# Designing a nanobody against archaeal elongation factor 1-beta

The target is elongation factor 1-beta from Archaea: MARVIVTLKVMPSDPSVDLDKISKEAEKIISDFEGTIMENTKQPIGFGLVALHIKFNMDENKGSTDPIEDLIKQAEGVESVEVIAISRAFG

The starting nanobody, numbered sequentially along its chain: EVQLLESGGGLVQAGDSLRLSCAASGRISSIYITGWFRQAPGKEREFVAAIFRKSGYPYYADSVKGRFTISRDNAKNTVYLQMNSLKPEDTAIYYCAALALIRSPNGHPGGQTDYWGQGTQVTVSS

Folding the sequences together gives this model.
């Protein structure tokens, strides 16, 4: 069974956002779509801001990651969500 | 491929006001945040103010809160810094900067790129 490995970059909407709360909401959303978290890190992005990089895998047959992205974009304190990497876990 | 062009710097007296402009061109839809930094002679460059492109949320360094206001005109792709009650300590080269998000190819880390203007001198005499 092939898995896809996806990395999301979650950008804050202001400098005072609670990144830990956003991280927990994003992980719950990913888990609700049967994704497995591999990494979740805070990355300085300049301007006194910090983004989240969330790496997870899911079954490639589950279709697009668009619903995951859309739900995370709706979380409080999130300005944008970008897929910054997609790869397959072997063939 | 984002270009930033500052204007509005100059020589003023303490207590005066100036408005700086930062016009953006090129791939402006990729801009996430635009802001201002400043550097006085012999000092490190410091953050002044920034504004988010989509939400329009502004934020400021403590040293300028209440005196400076950042705003935007998305129709003109321009960000403004209104500087009131200027002090000699505000003397610096002011740089516009923008953070843009670059989509990456599959299997590679996503990118972000910051762009900087050439700077505009603001001098506040006593």
């Amino acid at each position: 069974m092939a898995r896809v490995i996806v990395t999301l970059k979650v950008m804050p909407s202001d400098p005072s956002v609670d990144l830990d709360k956003i991280s927990k909401e994003a992980e719950k959303i990913i888990s609700d779509f049967e994704g497995t978290i591999m990494e979740n890190t805070k990355q300085p992005i300049g301007f006194g801001l910090v983004a989240l990089h969330i790496k997870f895998n899911m079954d490639e047959n589950k279709g697009s990651t668009d619903p995951i992205e859309d739900l995370i974009k709706q979380a409080e304190g999130v300005e944008s969500v970008e897929v910054i990497a997609i790869s397959r876990a072997f063939g | 491929e984002v270009q930033l062009l500052e204007s509005g710097g100059g020589l003023v007296q303490a207590g005066d006001s100036l408005r700086l402009s930062c016009a953006a061109s090129g791939r402006i839809s990729s801009i996430y945040i635009t802001g201002w930094f400043r550097q006085a002679p012999g000092k490190e460059r410091e953050f002044v103010a920034a504004i988010f492109r989509k939400s329009g949320y502004p934020y400021y360094a403590d040293s300028v809160k209440g005196r400076f206001t950042i705003s935007r005109d998305n129709a003109k792709n321009t960000v403004y810094l209104q500087m009131n009650s200027l002090k000699p300590e505000d003397t610096a080269i002011y740089y516009c900067a923008a953070l843009a998000l670059i989509r990456s190819p599959n299997g590679h880390p996503g990118g972000q790129t910051d762009y900087w203007g050439q700077g505009t001198q603001v001098t506040v005499s006593s």

Every structure and binding outcome here comes from computation rather than experiment.

## Y32F, Y57S, L99M and G107W

Are these substitutions positive, negative or neutral for affinity? Strongly negative, the prediction says. Y32F removes the hydroxyl that hydrogen-bonds to the backbone of target Pro12, while L99M puts a more flexible chain where leucine meets target Ile45 and Phe47. Either could matter, but the mutant cannot be placed reliably, so the cause stays open.

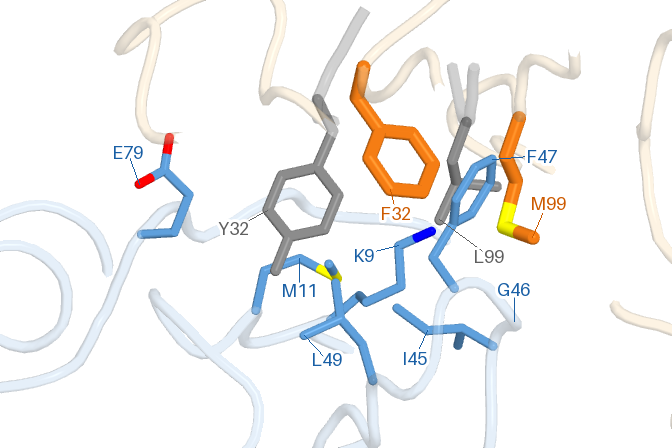
Y32F and L99M near target Met11, Ile45 and Phe47, with old side chains gray, new ones orange and target residues blue. In every panel, a dashed line is a polar contact in that particular model; the text counts only contacts that most of the models share.

## I33L, T34S, L99V and G110A

Where does this mutant stand relative to the starting design? Behind it in predicted binding. Binder Ile33 and Leu99 both rest against target Phe47, and even conservative replacements may spoil the fit around that ring. No dependable structure emerges to confirm this.

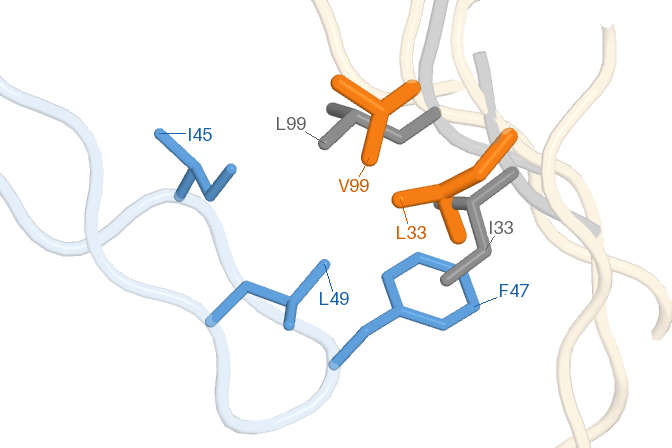
L99V and I33L beside target Ile45, Phe47 and Leu49.

## S55V and Y57R

How do these substitutions alter the interaction? The modelled interaction is diminished. Binder Val55 touches target Glu79 but lacks serine's backbone hydrogen bond to it. Binder Arg57 gives up tyrosine's packing against target Asp14 and Pro15, and forms no salt bridge despite the nearby acid.

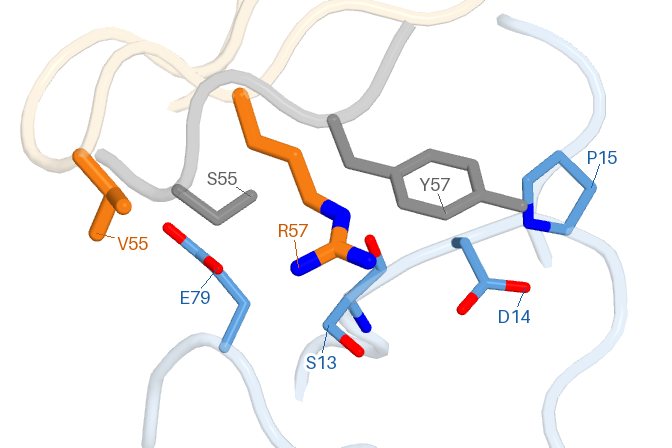
Y57R and S55V with target Asp14, Pro15 and Glu79.

## Y59L and A97D

Does this mutant outperform the starting design at binding? No, it is predicted to underperform. Binder Leu59 touches target Phe47, but loses tyrosine's hydrogen bond to that backbone and its contacts with target Pro15 and Leu49. A97D brings a charge near the hydrophobic Phe47 ring, probably at a cost. New contacts, including a salt bridge from binder Lys54 to target Glu79, do not compensate.

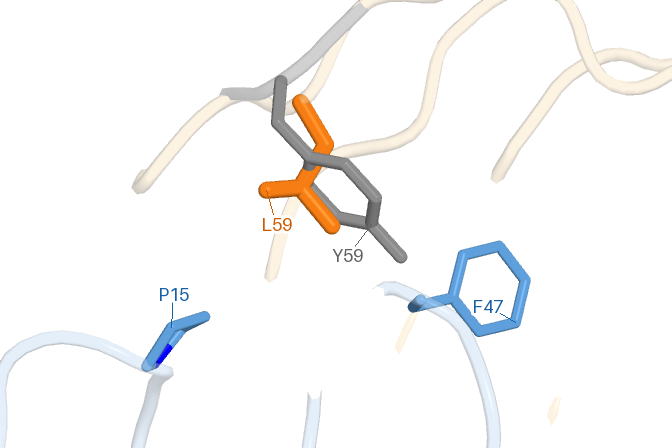
Y59L near target Pro15 and Phe47, with the old binder laid onto the new pose.

## Y32H, I33Y, F52R and Y57D

Would these substitutions strengthen the binder's grip? No, the predicted grip is far weaker. Binder Tyr32 and Phe52 both cover target Leu49, a job that polar replacements probably do poorly, and Y57D risks repelling target Asp14. The mutant's own contacts are uncertain.

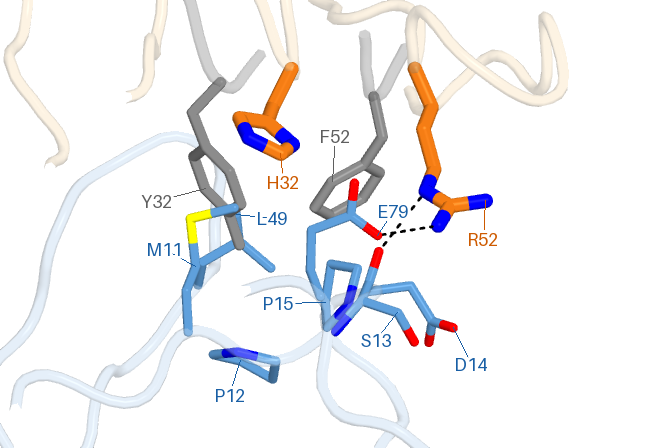
Y32H and F52R among target Met11, Leu49 and Glu79.

## Y59T, A97P, G107I and G110N

Is this set positive, negative or neutral for affinity? Negative, according to the prediction, and no clear binding position emerges. Threonine may be too short to span target Pro15 and Leu49 as binder Tyr59 does, and A97P may distort the binder's backbone beside target Phe47.

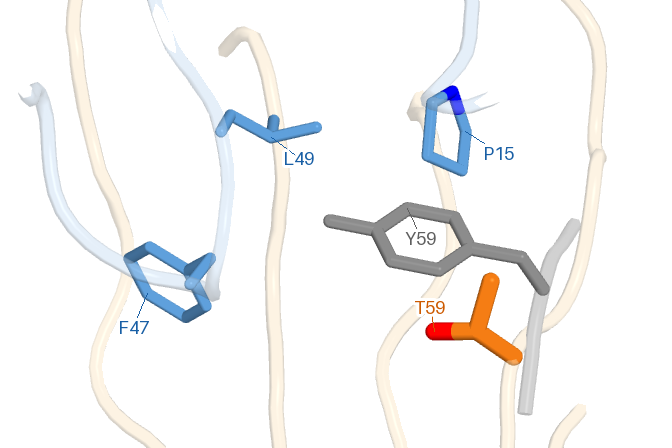
Y59T with target Pro15, Phe47 and Leu49.

## S55P, Y59M, L99W and G107S

Where does this mutant rank against the starting design? Far behind in computed binding. Proline restricts the binder's backbone where Ser55 hydrogen-bonds to target Glu79, and tryptophan may crowd target Ile45 and Phe47. Without a trustworthy structure, both remain guesses.

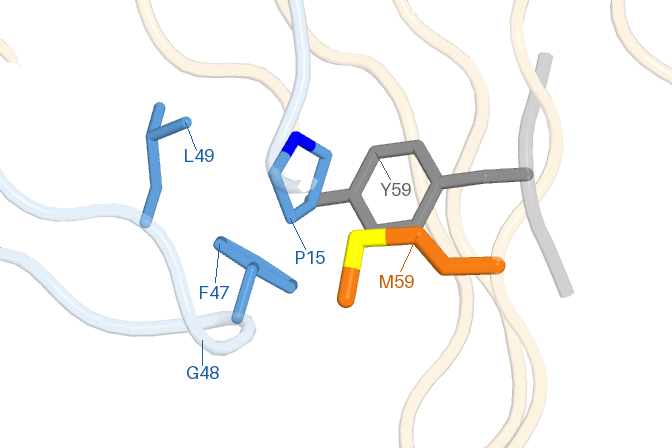
Y59M beside target Pro15, Phe47, Gly48 and Leu49.

## L99P and L101F

What does this pair do to the interaction? It sharply diminishes it in the prediction, leaving the binder's placement unresolved. The two binder leucines cover target Ile45, Phe47 and Met11. Proline could bend their loop, CDR3, away from this hydrophobic patch, while phenylalanine may fit poorly against Met11.

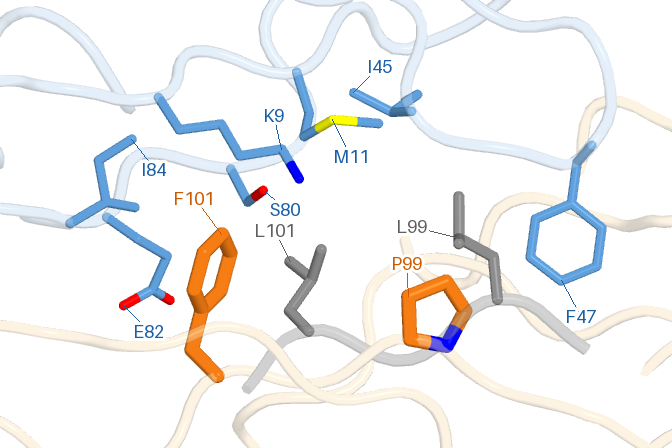
L101F and L99P near target Met11, Ile45 and Phe47.

## Y57S and Y59I

Does this mutant bind better than the starting design? Yes, it is predicted to. Binder Ser57 hydrogen-bonds to target Asp14 while still touching Pro15. Binder Ile59 keeps the packing against target Pro15 and Leu49, though the hydrogen bond to the Phe47 backbone goes.

The smaller side chains may let CDR2 settle differently: binder Phe52 gains contact with target Pro15, and binder Lys54 forms a salt bridge with target Glu79 as binder Ser55 loses its bond there. Both substitutions carry forward into the best design so far.

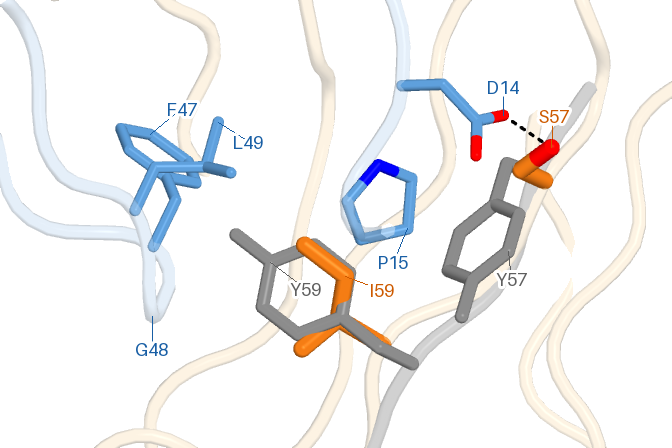
Y59I and Y57S with target Asp14, Pro15 and Leu49, the old binder laid onto the new pose.

## G107I and P109R

Would this pair tighten the grip? No, predicted binding stays roughly level with the best design so far, and neither is kept. Neither new side chain holds a steady contact. The loss of binder Pro109's packing against target Ile84 may be offset by a new salt bridge from binder Arg103 to target Asp66.

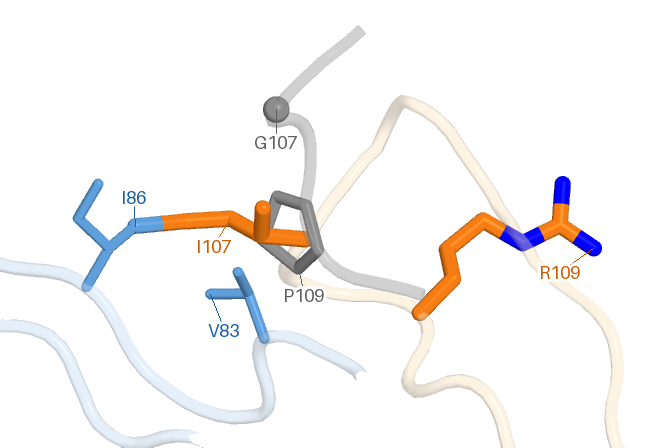
P109R and G107I with target Val83 and Ile86, the old binder laid onto the new pose.

## Y32G, I33M, T34V and G110E

Is the effect on affinity positive, negative or neutral? The expected effect is strongly negative. Y32G deletes a side chain that touches target Met11, Pro12, Leu49 and Glu79, and G110E may disturb a backbone hydrogen bond to target Val83. The mutant has no reliable pose to help divide the blame.

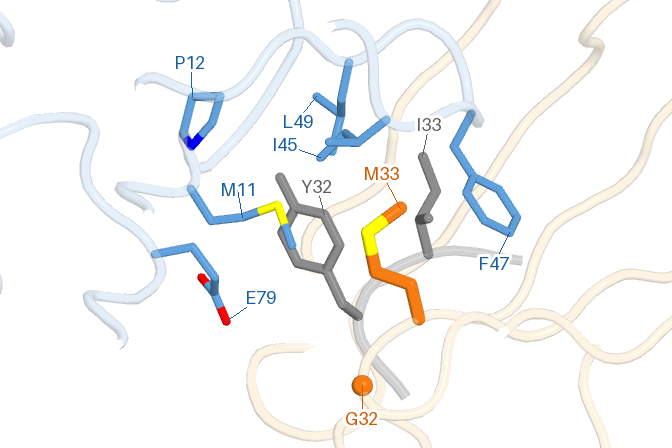
Y32G and I33M near target Met11, Pro12, Phe47 and Leu49.

## F52S and N106R

Where does this mutant stand against the best design so far? Behind it, as modelled. Binder Phe52 lies across target Ser13, Asp14, Pro15 and Leu49, whereas serine only grazes Ser13. Binder Arg106 gains salt bridges to target Asp66 and Asp70, although it sits near the like-charged Lys73. These peripheral gains apparently cannot replace the aromatic packing.

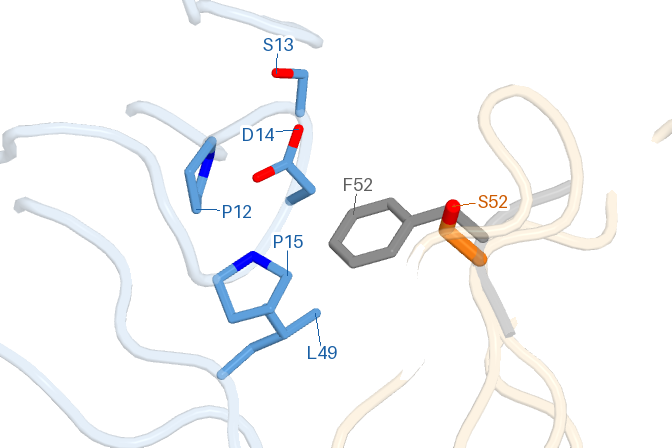
F52S beside target Ser13, Asp14, Pro15 and Leu49.

## I59W and G107M

How does this pair change the interaction? The computed interaction is greatly diminished. Binder Trp59 keeps isoleucine's partners and adds packing and a hydrogen bond with target Phe47, while binder Met107 merely brushes target Ala85. However, the binder shifts, and its Tyr32 loses hold of target Pro12 and Leu49. The bulky ring may gain local contacts at the expense of the wider fit.

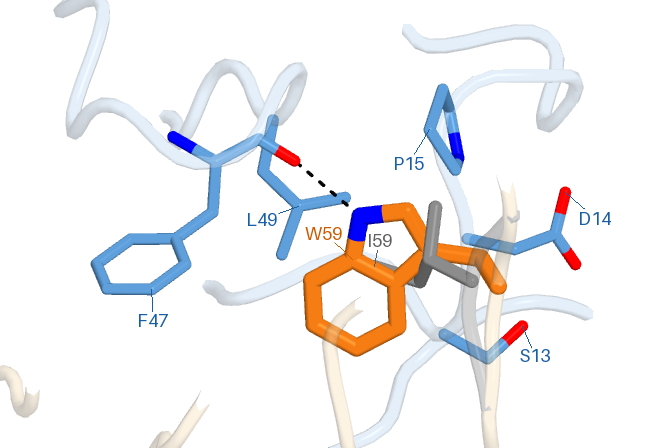
I59W with target Pro15, Phe47 and Leu49, the old binder laid onto the new pose.

## A50V, S55Y, L99W and S104Y

Does this mutant outperform the best design so far? No, its predicted binding is far poorer. All four side chains grow, including two that adjoin target Phe47, at binder positions 50 and 99. Crowding is plausible, but the structure is too uncertain to show it.

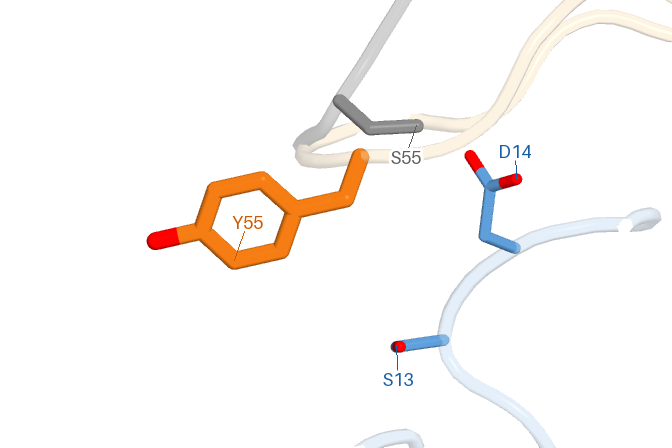
S55Y near target Ser13 and Asp14, with the mutant laid onto the earlier design's pose.

## L99G and G111P

Would these substitutions give a firmer hold? No, the expected hold is much weaker, with no well-defined binding position. Glycine removes the side chain with which binder Leu99 meets target Phe47, and proline may strain CDR3 near target Glu82.

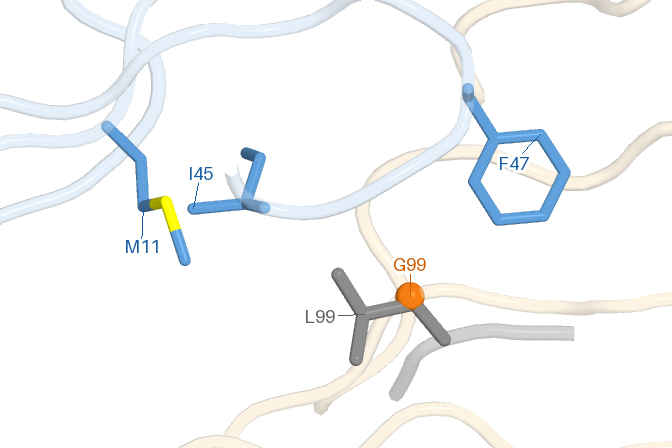
L99G beside target Met11, Ile45 and Phe47.

## S55E, L99Y, P109R and Q112N

Are these substitutions positive, negative or neutral for affinity? Positive, the prediction says. Binder Tyr99 keeps leucine's contact with target Phe47, adds Met11 and hydrogen-bonds to Lys9, so its ring and hydroxyl seem to suit a hydrophobic patch with a polar edge. Q112N trades a hydrogen bond to target Lys9 for one to Glu82, and binder Ser57 gains a backbone bond to target Asp14.

Binder Glu55 and Arg109 scarcely reach the target, so they may matter less, though no substitution is tested alone. All four join the best design so far.

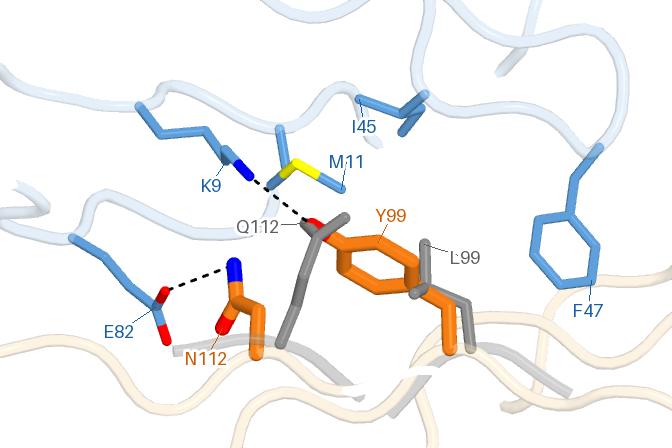
L99Y and Q112N with target Lys9, Met11, Phe47 and Glu82.

## Y32R and Y99N

Where does this mutant fall relative to the best design so far? Far behind in predicted binding. Both binder tyrosines lean on target Met11 and make hydrogen bonds. Arginine and asparagine can also form such bonds but probably cannot reproduce the ring packing, although their contacts cannot be established.

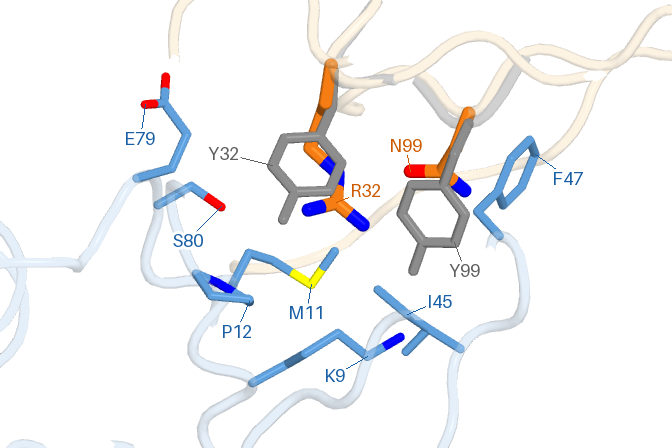
Y32R and Y99N near target Lys9, Met11, Pro12 and Phe47, with the mutant laid onto the earlier design's pose.

## What this target wants from a binder

The best design overall carries S55E, Y57S, Y59I, L99Y, P109R and Q112N. It is predicted to bind far better than the start, with moderate confidence in its interface.

Its sequence is: EVQLLESGGGLVQAGDSLRLSCAASGRISSIYITGWFRQAPGKEREFVAAIFRKEGSPIYADSVKGRFTISRDNAKNTVYLQMNSLKPEDTAIYYCAAYALIRSPNGHRGGNTDYWGQGTQVTVSS

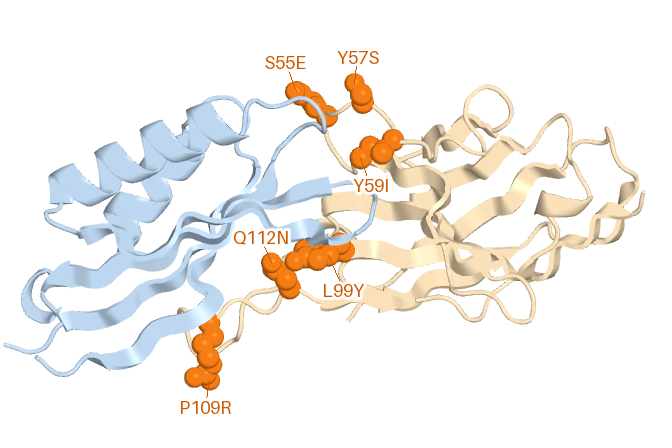
The final complex, with the target pale blue, the binder pale orange and side chains that differ from the start as orange spheres.

The predictions favor hydrophobic cover for target Met11, Phe47 and Leu49. The binder supplies it through aromatic Tyr32, Phe52 and Tyr99, supported by Ile33, Leu101, the small Ala50 and Ala97, and its own framework Phe37 and Phe47. Beside target Asp14 and Pro15, the favored pairing is a small hydrogen-bonding residue at binder position 57 with isoleucine at 59. Polar links complete the interface, from binder Lys54, Tyr99 and Asn112 to target Glu79, Lys9 and Glu82, respectively.

The predictions discourage removing the rings at binder positions 32, 52 and 99, placing tryptophan at 59 or 99, and introducing proline or charge next to target Phe47. Added peripheral salt bridges bring no net predicted gain in the mutants that have them. Because every mutant combines substitutions, these preferences for single positions remain inferences.